# Fitting a helical minibinder to a lactococcin A immunity protein

The starting design is a 91-residue minibinder that the prediction cannot place with any confidence on its target, the lactococcin A immunity protein of Ligilactobacillus acidipiscis. All structures and binding changes here are computed, not measured in the lab.

Target sequence: MKRNKAAEDIAKDINSLLQDAITEDERTLLIAAKRRLDKKEYLPKIVGGLKGDLTPLATGRKLSPQVSKFYLKLLNSKYSDKGLGRGLFAVWGNSF

Starting design: QSKSIRDKKRAVDRAFRQVDREIERVKRNYRRRRRRRRRDGDDDDDDDDDEELWREINKIWDKSKKPLAPALEALLKAEAAEKAAAAKKKS

Each trial mutates the best design so far, the baseline, and is judged against it.

## The second helix and its two ends

Applied to the starting design, L72Y is predicted to benefit binding. The binder now settles into a pose, with Tyr72 on its second helix lying against target Ala58, Ser68, Tyr71 and Leu72. Tyrosine probably suits this site because its ring covers nonpolar surface while its hydroxyl can supply the hydrogen bond seen with target Ser68. This becomes the baseline.

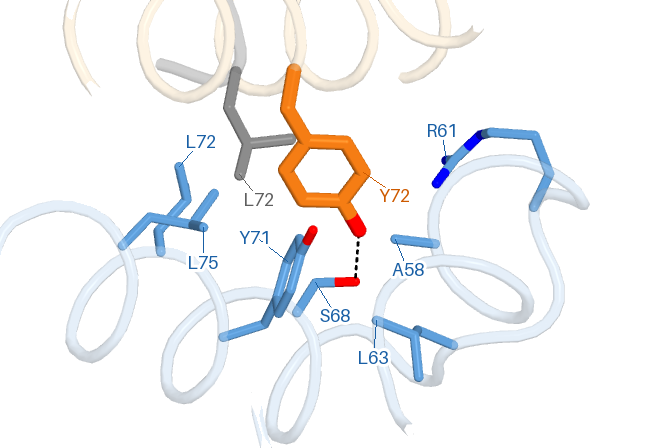
L72Y, with the old side chain in gray, the new one in orange, and target residues including Ala58, Ser68, Tyr71 and Leu72 in blue. In every panel, a dashed line is a polar contact in that particular model; the text goes by what most predictions agree on, which may be fewer bonds.

Swapped into the baseline together, E51R and R55D boost predicted binding. Binder residue 51 touches target Tyr42 before and after, while residue 55 leaves target Asp81 to pack against Tyr42 and hydrogen-bond to it. That bond may explain the gain, though the two mutations cannot be separated. Both are carried forward.

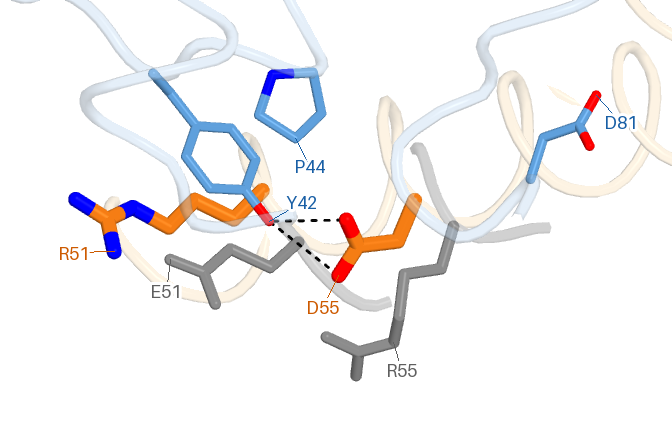
E51R and R55D beside target Tyr42, Pro44 and Asp81.

The computed outcome of R51P is a loss. Proline, near the start of the second helix, still meets target Tyr42. However, the salt bridge to target Lys45 passes from binder Asp50 to Asp49, which also comes close to target Glu41, a possible source of repulsion.

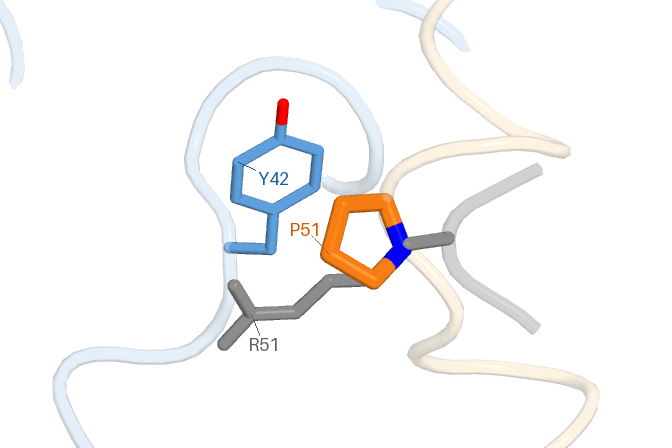
R51P against target Tyr42.

The pair W54N and Y72M is expected to bind far more loosely than the baseline. Binder Trp54 had covered target Lys45, Gly48 and Gly49, where the glycines leave room for a flat ring. With that ring gone, along with the ring and hydrogen bond of binder Tyr72, no reliable pose remains. Either mutation could be responsible.

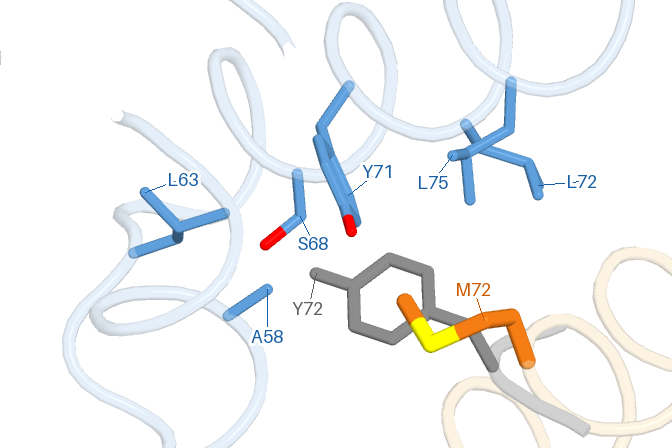
Y72M laid onto the earlier pose, among target Ala58, Ser68, Tyr71 and Leu72.

## The acidic loop and the first helix

Applied together, D50G and R51Y are predicted to be detrimental. Glycine removes the binder loop's salt bridge to target Lys45, while tyrosine keeps the contact with target Tyr42. On the first helix, binder Phe16 shifts from target Thr59 to Pro56. The missing charge pair is a plausible cause, but it is not tested alone.

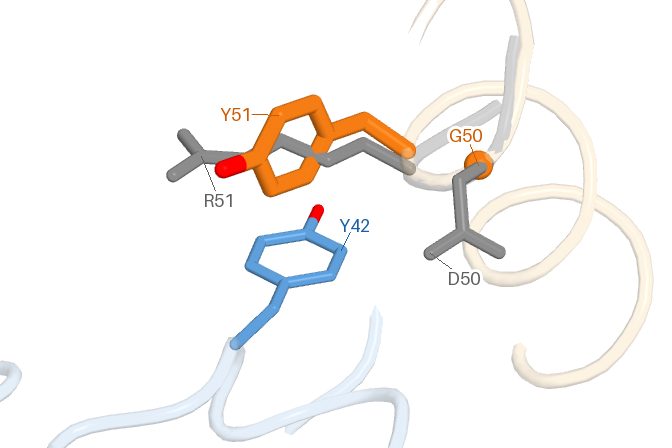
D50G and R51Y near target Tyr42, with the old binder laid onto the new pose.

Introducing F16Y with R51P improves modelled binding. Binder Tyr16 keeps phenylalanine's contacts with target Thr55 and Thr59 and adds Pro56, a good partner for an aromatic ring. Binder Lys9 gains a hydrogen bond to the target's Thr59 backbone, binder Trp54 joins Pro51 on target Tyr42, and binder Asp49 again takes over the salt bridge. Since R51P alone loses ground, the credit appears to belong to F16Y. Both enter the baseline.

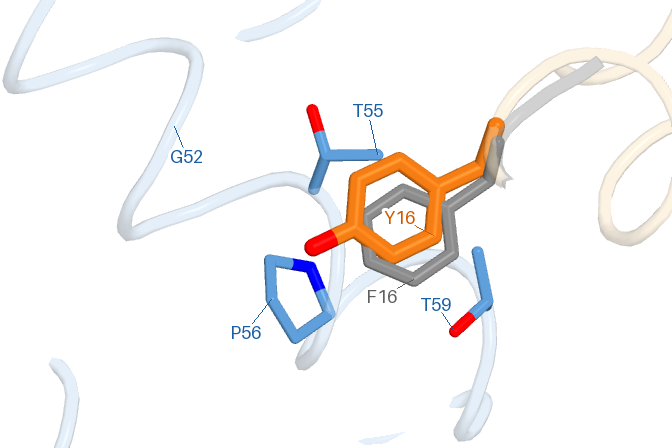
F16Y beside target Gly52, Thr55, Pro56 and Thr59.

## Along the second helix

For L75Y, the predicted result is weaker engagement. The binder's leucine only grazes target Arg61, and tyrosine brushes target Lys62 instead. Binder Glu79 also moves to Lys62, giving up its salt bridge with Arg61, which may contribute to the loss.

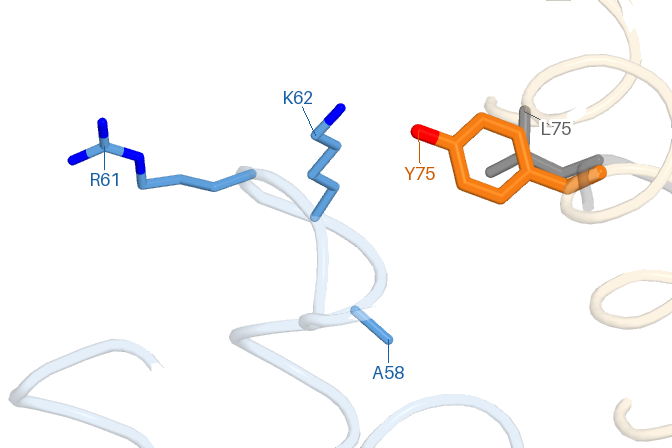
L75Y near target Ala58, Arg61 and Lys62.

K59E is computed to be about level with the baseline. The binder's lysine has no steady partner, whereas glutamate forms a salt bridge with target Arg86. A peripheral charge pair may add little in competition with water, and the mutation is not kept.

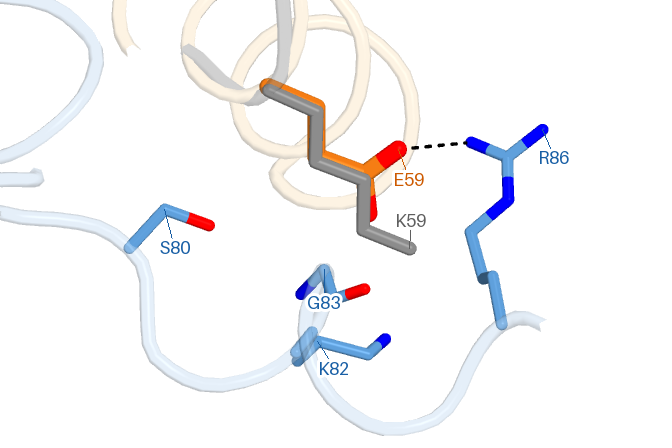
K59E near target Lys82 and Arg86, with the old binder laid onto the new pose.

In this binder, K65M is predicted to be highly detrimental. Methionine keeps lysine's contact with target Leu75 but loses Asn76, and binder Trp61 also comes off that leucine. A nonpolar tip may be a poor neighbor for asparagine, although these small changes hardly explain so large a drop.

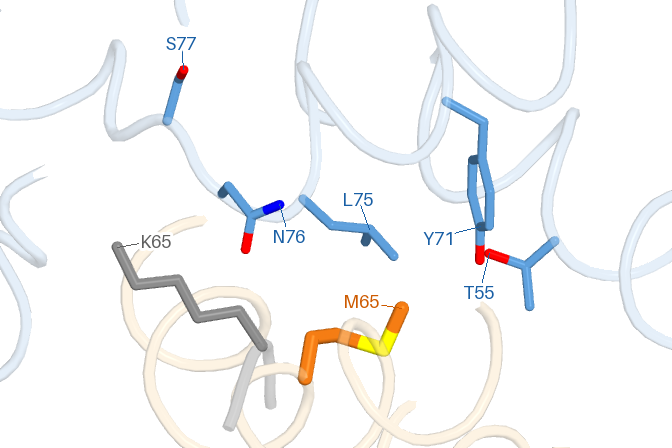
K65M beside target Leu75, Asn76 and Ser77.

Swapping in N58L and Y72W severely impairs predicted binding, and the binder can no longer be placed reliably. Binder Asn58 had hydrogen-bonded to the backbone of target Pro44, and binder Tyr72 to target Ser68. Leucine has no polar group, and tryptophan is bulkier and lacks the hydroxyl, so either could be at fault.

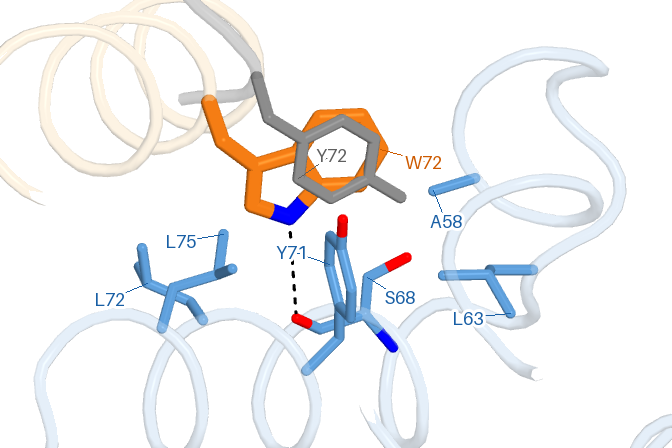
Y72W with target Ala58, Leu63, Ser68 and Tyr71.

The modelled outcome of E56L with D62S is a loss. Binder position 56 makes no lasting contact in either form. Binder Asp62 rests against target Lys78, a complementary charge, and the shorter, neutral serine loses that contact. The hydrogen bond from binder Lys9 to target Thr59 also goes. The contacts point toward D62S without isolating it.

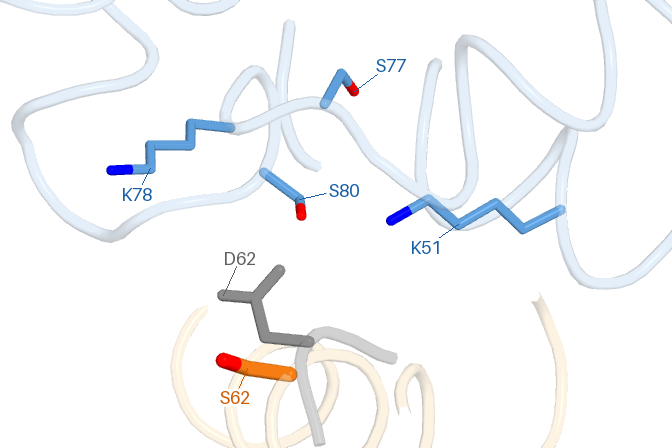
D62S near target Lys51, Ser77, Lys78 and Ser80.

W61Y with D62Q is expected to be much looser than the baseline. Binder Trp61 spans target Lys51, Gly52 and Leu75; tyrosine keeps Lys51 and hydrogen-bonds to the Gly52 backbone but no longer reaches Leu75. Binder residue 62 trades target Lys78 for a glancing touch on Asp81, and binder Val12 and Asn58 lose packing too. The new bond seems poor compensation for so much lost surface.

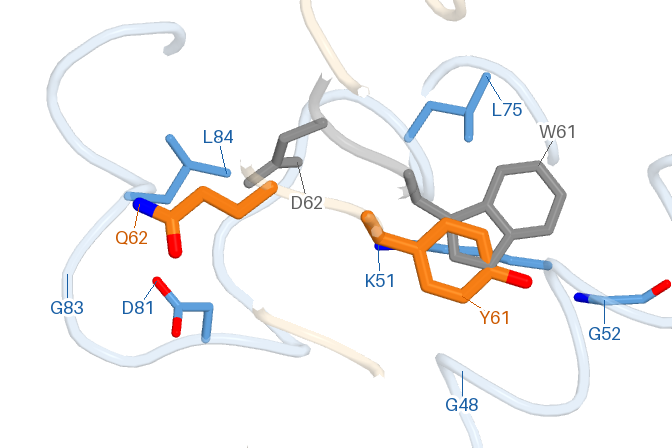
W61Y and D62Q among target Lys51, Gly52, Leu75 and Asp81.

## The patch around target Tyr71 and Leu75

Applied alone, L68E is predicted to be very damaging. Binder Leu68 lies against target Leu75, and with glutamate there the design has no dependable pose. The likely reason is the cost of pressing a charge against nonpolar surface.

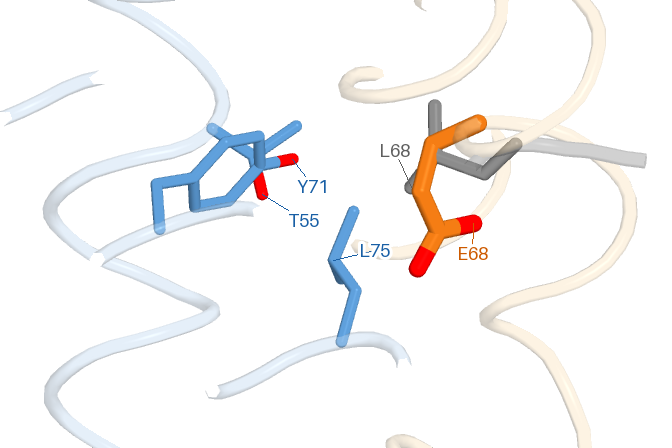
L68E laid onto the earlier pose, near target Thr55, Tyr71 and Leu75.

Swapped in by itself, Y72W sharply reduces computed binding. Tryptophan keeps tyrosine's neighbors and adds target Leu63 and Leu75, but loses the hydrogen bond to Ser68. The binder's first helix also gives up contacts with target Pro56 and Thr59, and its Lys9 approaches the like charge of target Arg61. The larger ring seems to gain local packing at the expense of the overall fit.

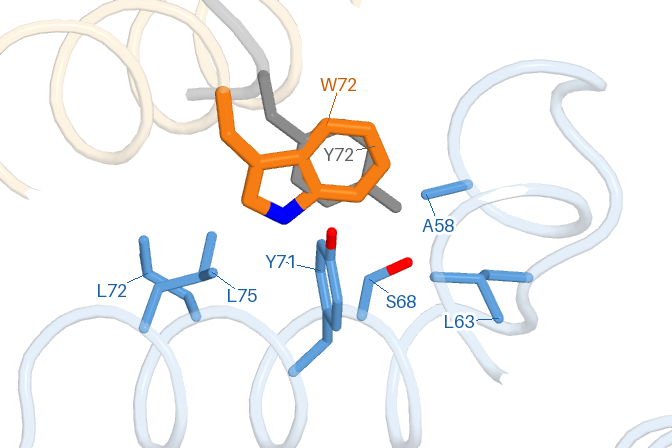
Y72W among target Ala58, Leu63, Ser68, Tyr71, Leu72 and Leu75.

## The edges and middle of the interface

The predicted outcome of D49Q with L75I is a large loss. Binder residue 49 exchanges its salt bridge with target Lys45 for a hydrogen bond to the Tyr42 backbone, and isoleucine loses the light touch on target Arg61. Binder Lys9 and Tyr16 both let go of target Thr59, and binder Trp61 of target Leu75. The lost charge may matter, but neither mutation is isolated.

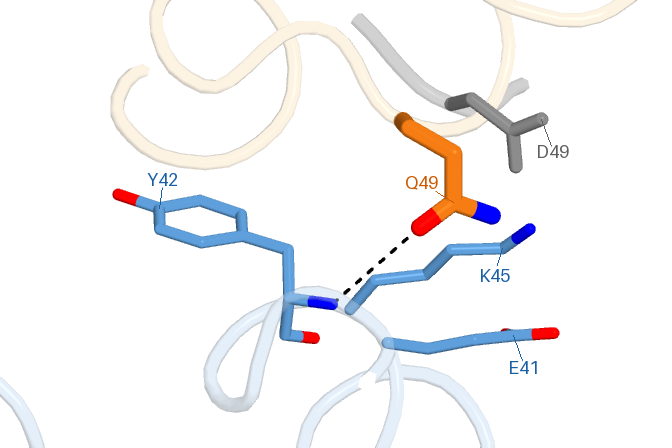
D49Q beside target Glu41, Tyr42 and Lys45.

K65G is expected to bind more tightly than the baseline. The contacts do not explain this: glycine gives up target Leu75 and Asn76, and binder Asn58 and Leu76 lose packing as well. Perhaps a long side chain is awkward here, with lysine tolerated better than methionine. The glycine is carried forward.

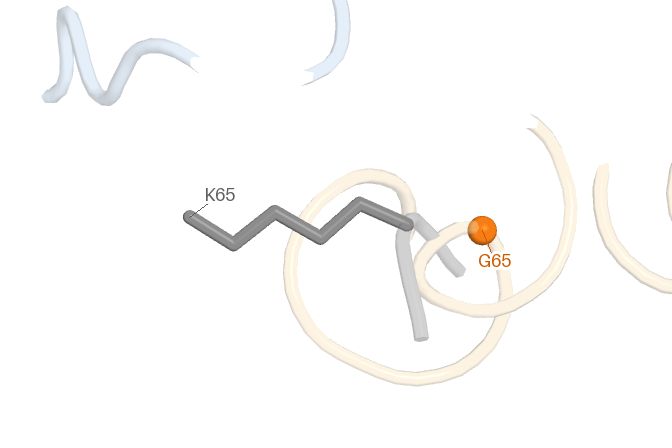
K65G, with the old binder laid onto the new pose.

Applied to this new baseline, L75Y is predicted to be detrimental. The ring now rests properly on target Arg61, which leucine only skims, and no other contact changes. The salt bridge lost in the earlier L75Y trial therefore cannot be the whole explanation.

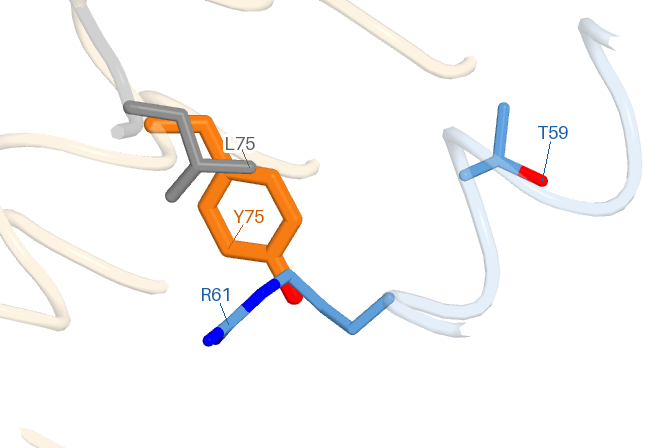
L75Y beside target Thr59 and Arg61.

Combining E56L with L75Y impairs modelled binding. Binder Leu56 finds no partner, Tyr75 again lies on target Arg61, and binder Asn58 regains its packing on target Pro44. The result resembles that of L75Y alone, with no evident cause in the contacts.

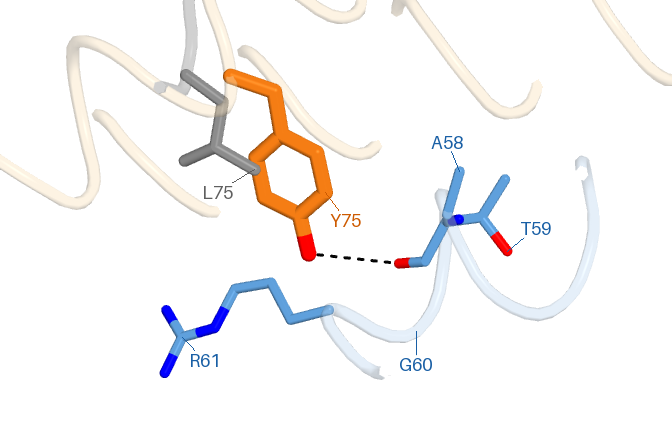
L75Y with target Ala58, Thr59, Gly60 and Arg61.

## The whole interface

The best design is the baseline reached with K65G. Relative to the start it carries F16Y, E51P, R55D, K65G and L72Y, and it is predicted to bind far better, through a confidently modelled interface.

Final design: QSKSIRDKKRAVDRAYRQVDREIERVKRNYRRRRRRRRRDGDDDDDDDDDPELWDEINKIWDKSGKPLAPAYEALLKAEAAEKAAAAKKKS

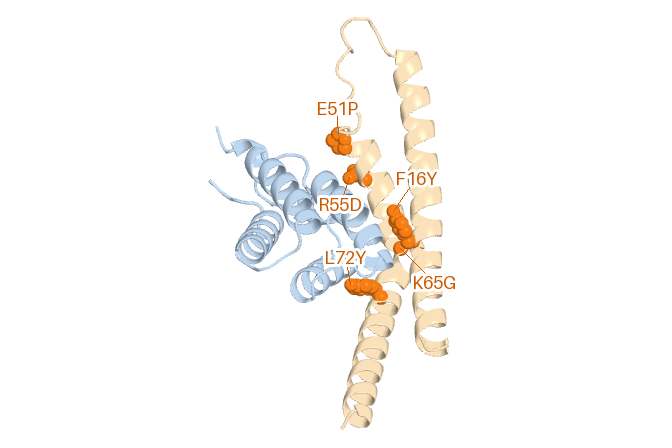
The final complex, with the target in pale blue, the binder in pale orange, and side chains that differ from the start as orange spheres.

The predictions favor a long helix presenting aromatic and nonpolar side chains, supported by a neighboring helix. The clearest preferences on the binder are tyrosine at 72, which packs and hydrogen-bonds to target Ser68; leucine at 68, against target Leu75; tyrosine at 16, over target Thr55, Pro56 and Thr59; and glycine at 65.

Paired mutations suggest, less firmly, keeping the broad rings of binder Trp54 and Trp61, and Asn58 for its bond to the target backbone. They also support aspartates in the binder's loop and at positions 55 and 62, facing target Lys45, Tyr42 and Lys78 respectively.

The binder residues to avoid are glutamate at 68, tryptophan at 72, methionine at 65 and tyrosine at 75. On this target, a bigger ring or an extra peripheral salt bridge does not by itself improve predicted binding.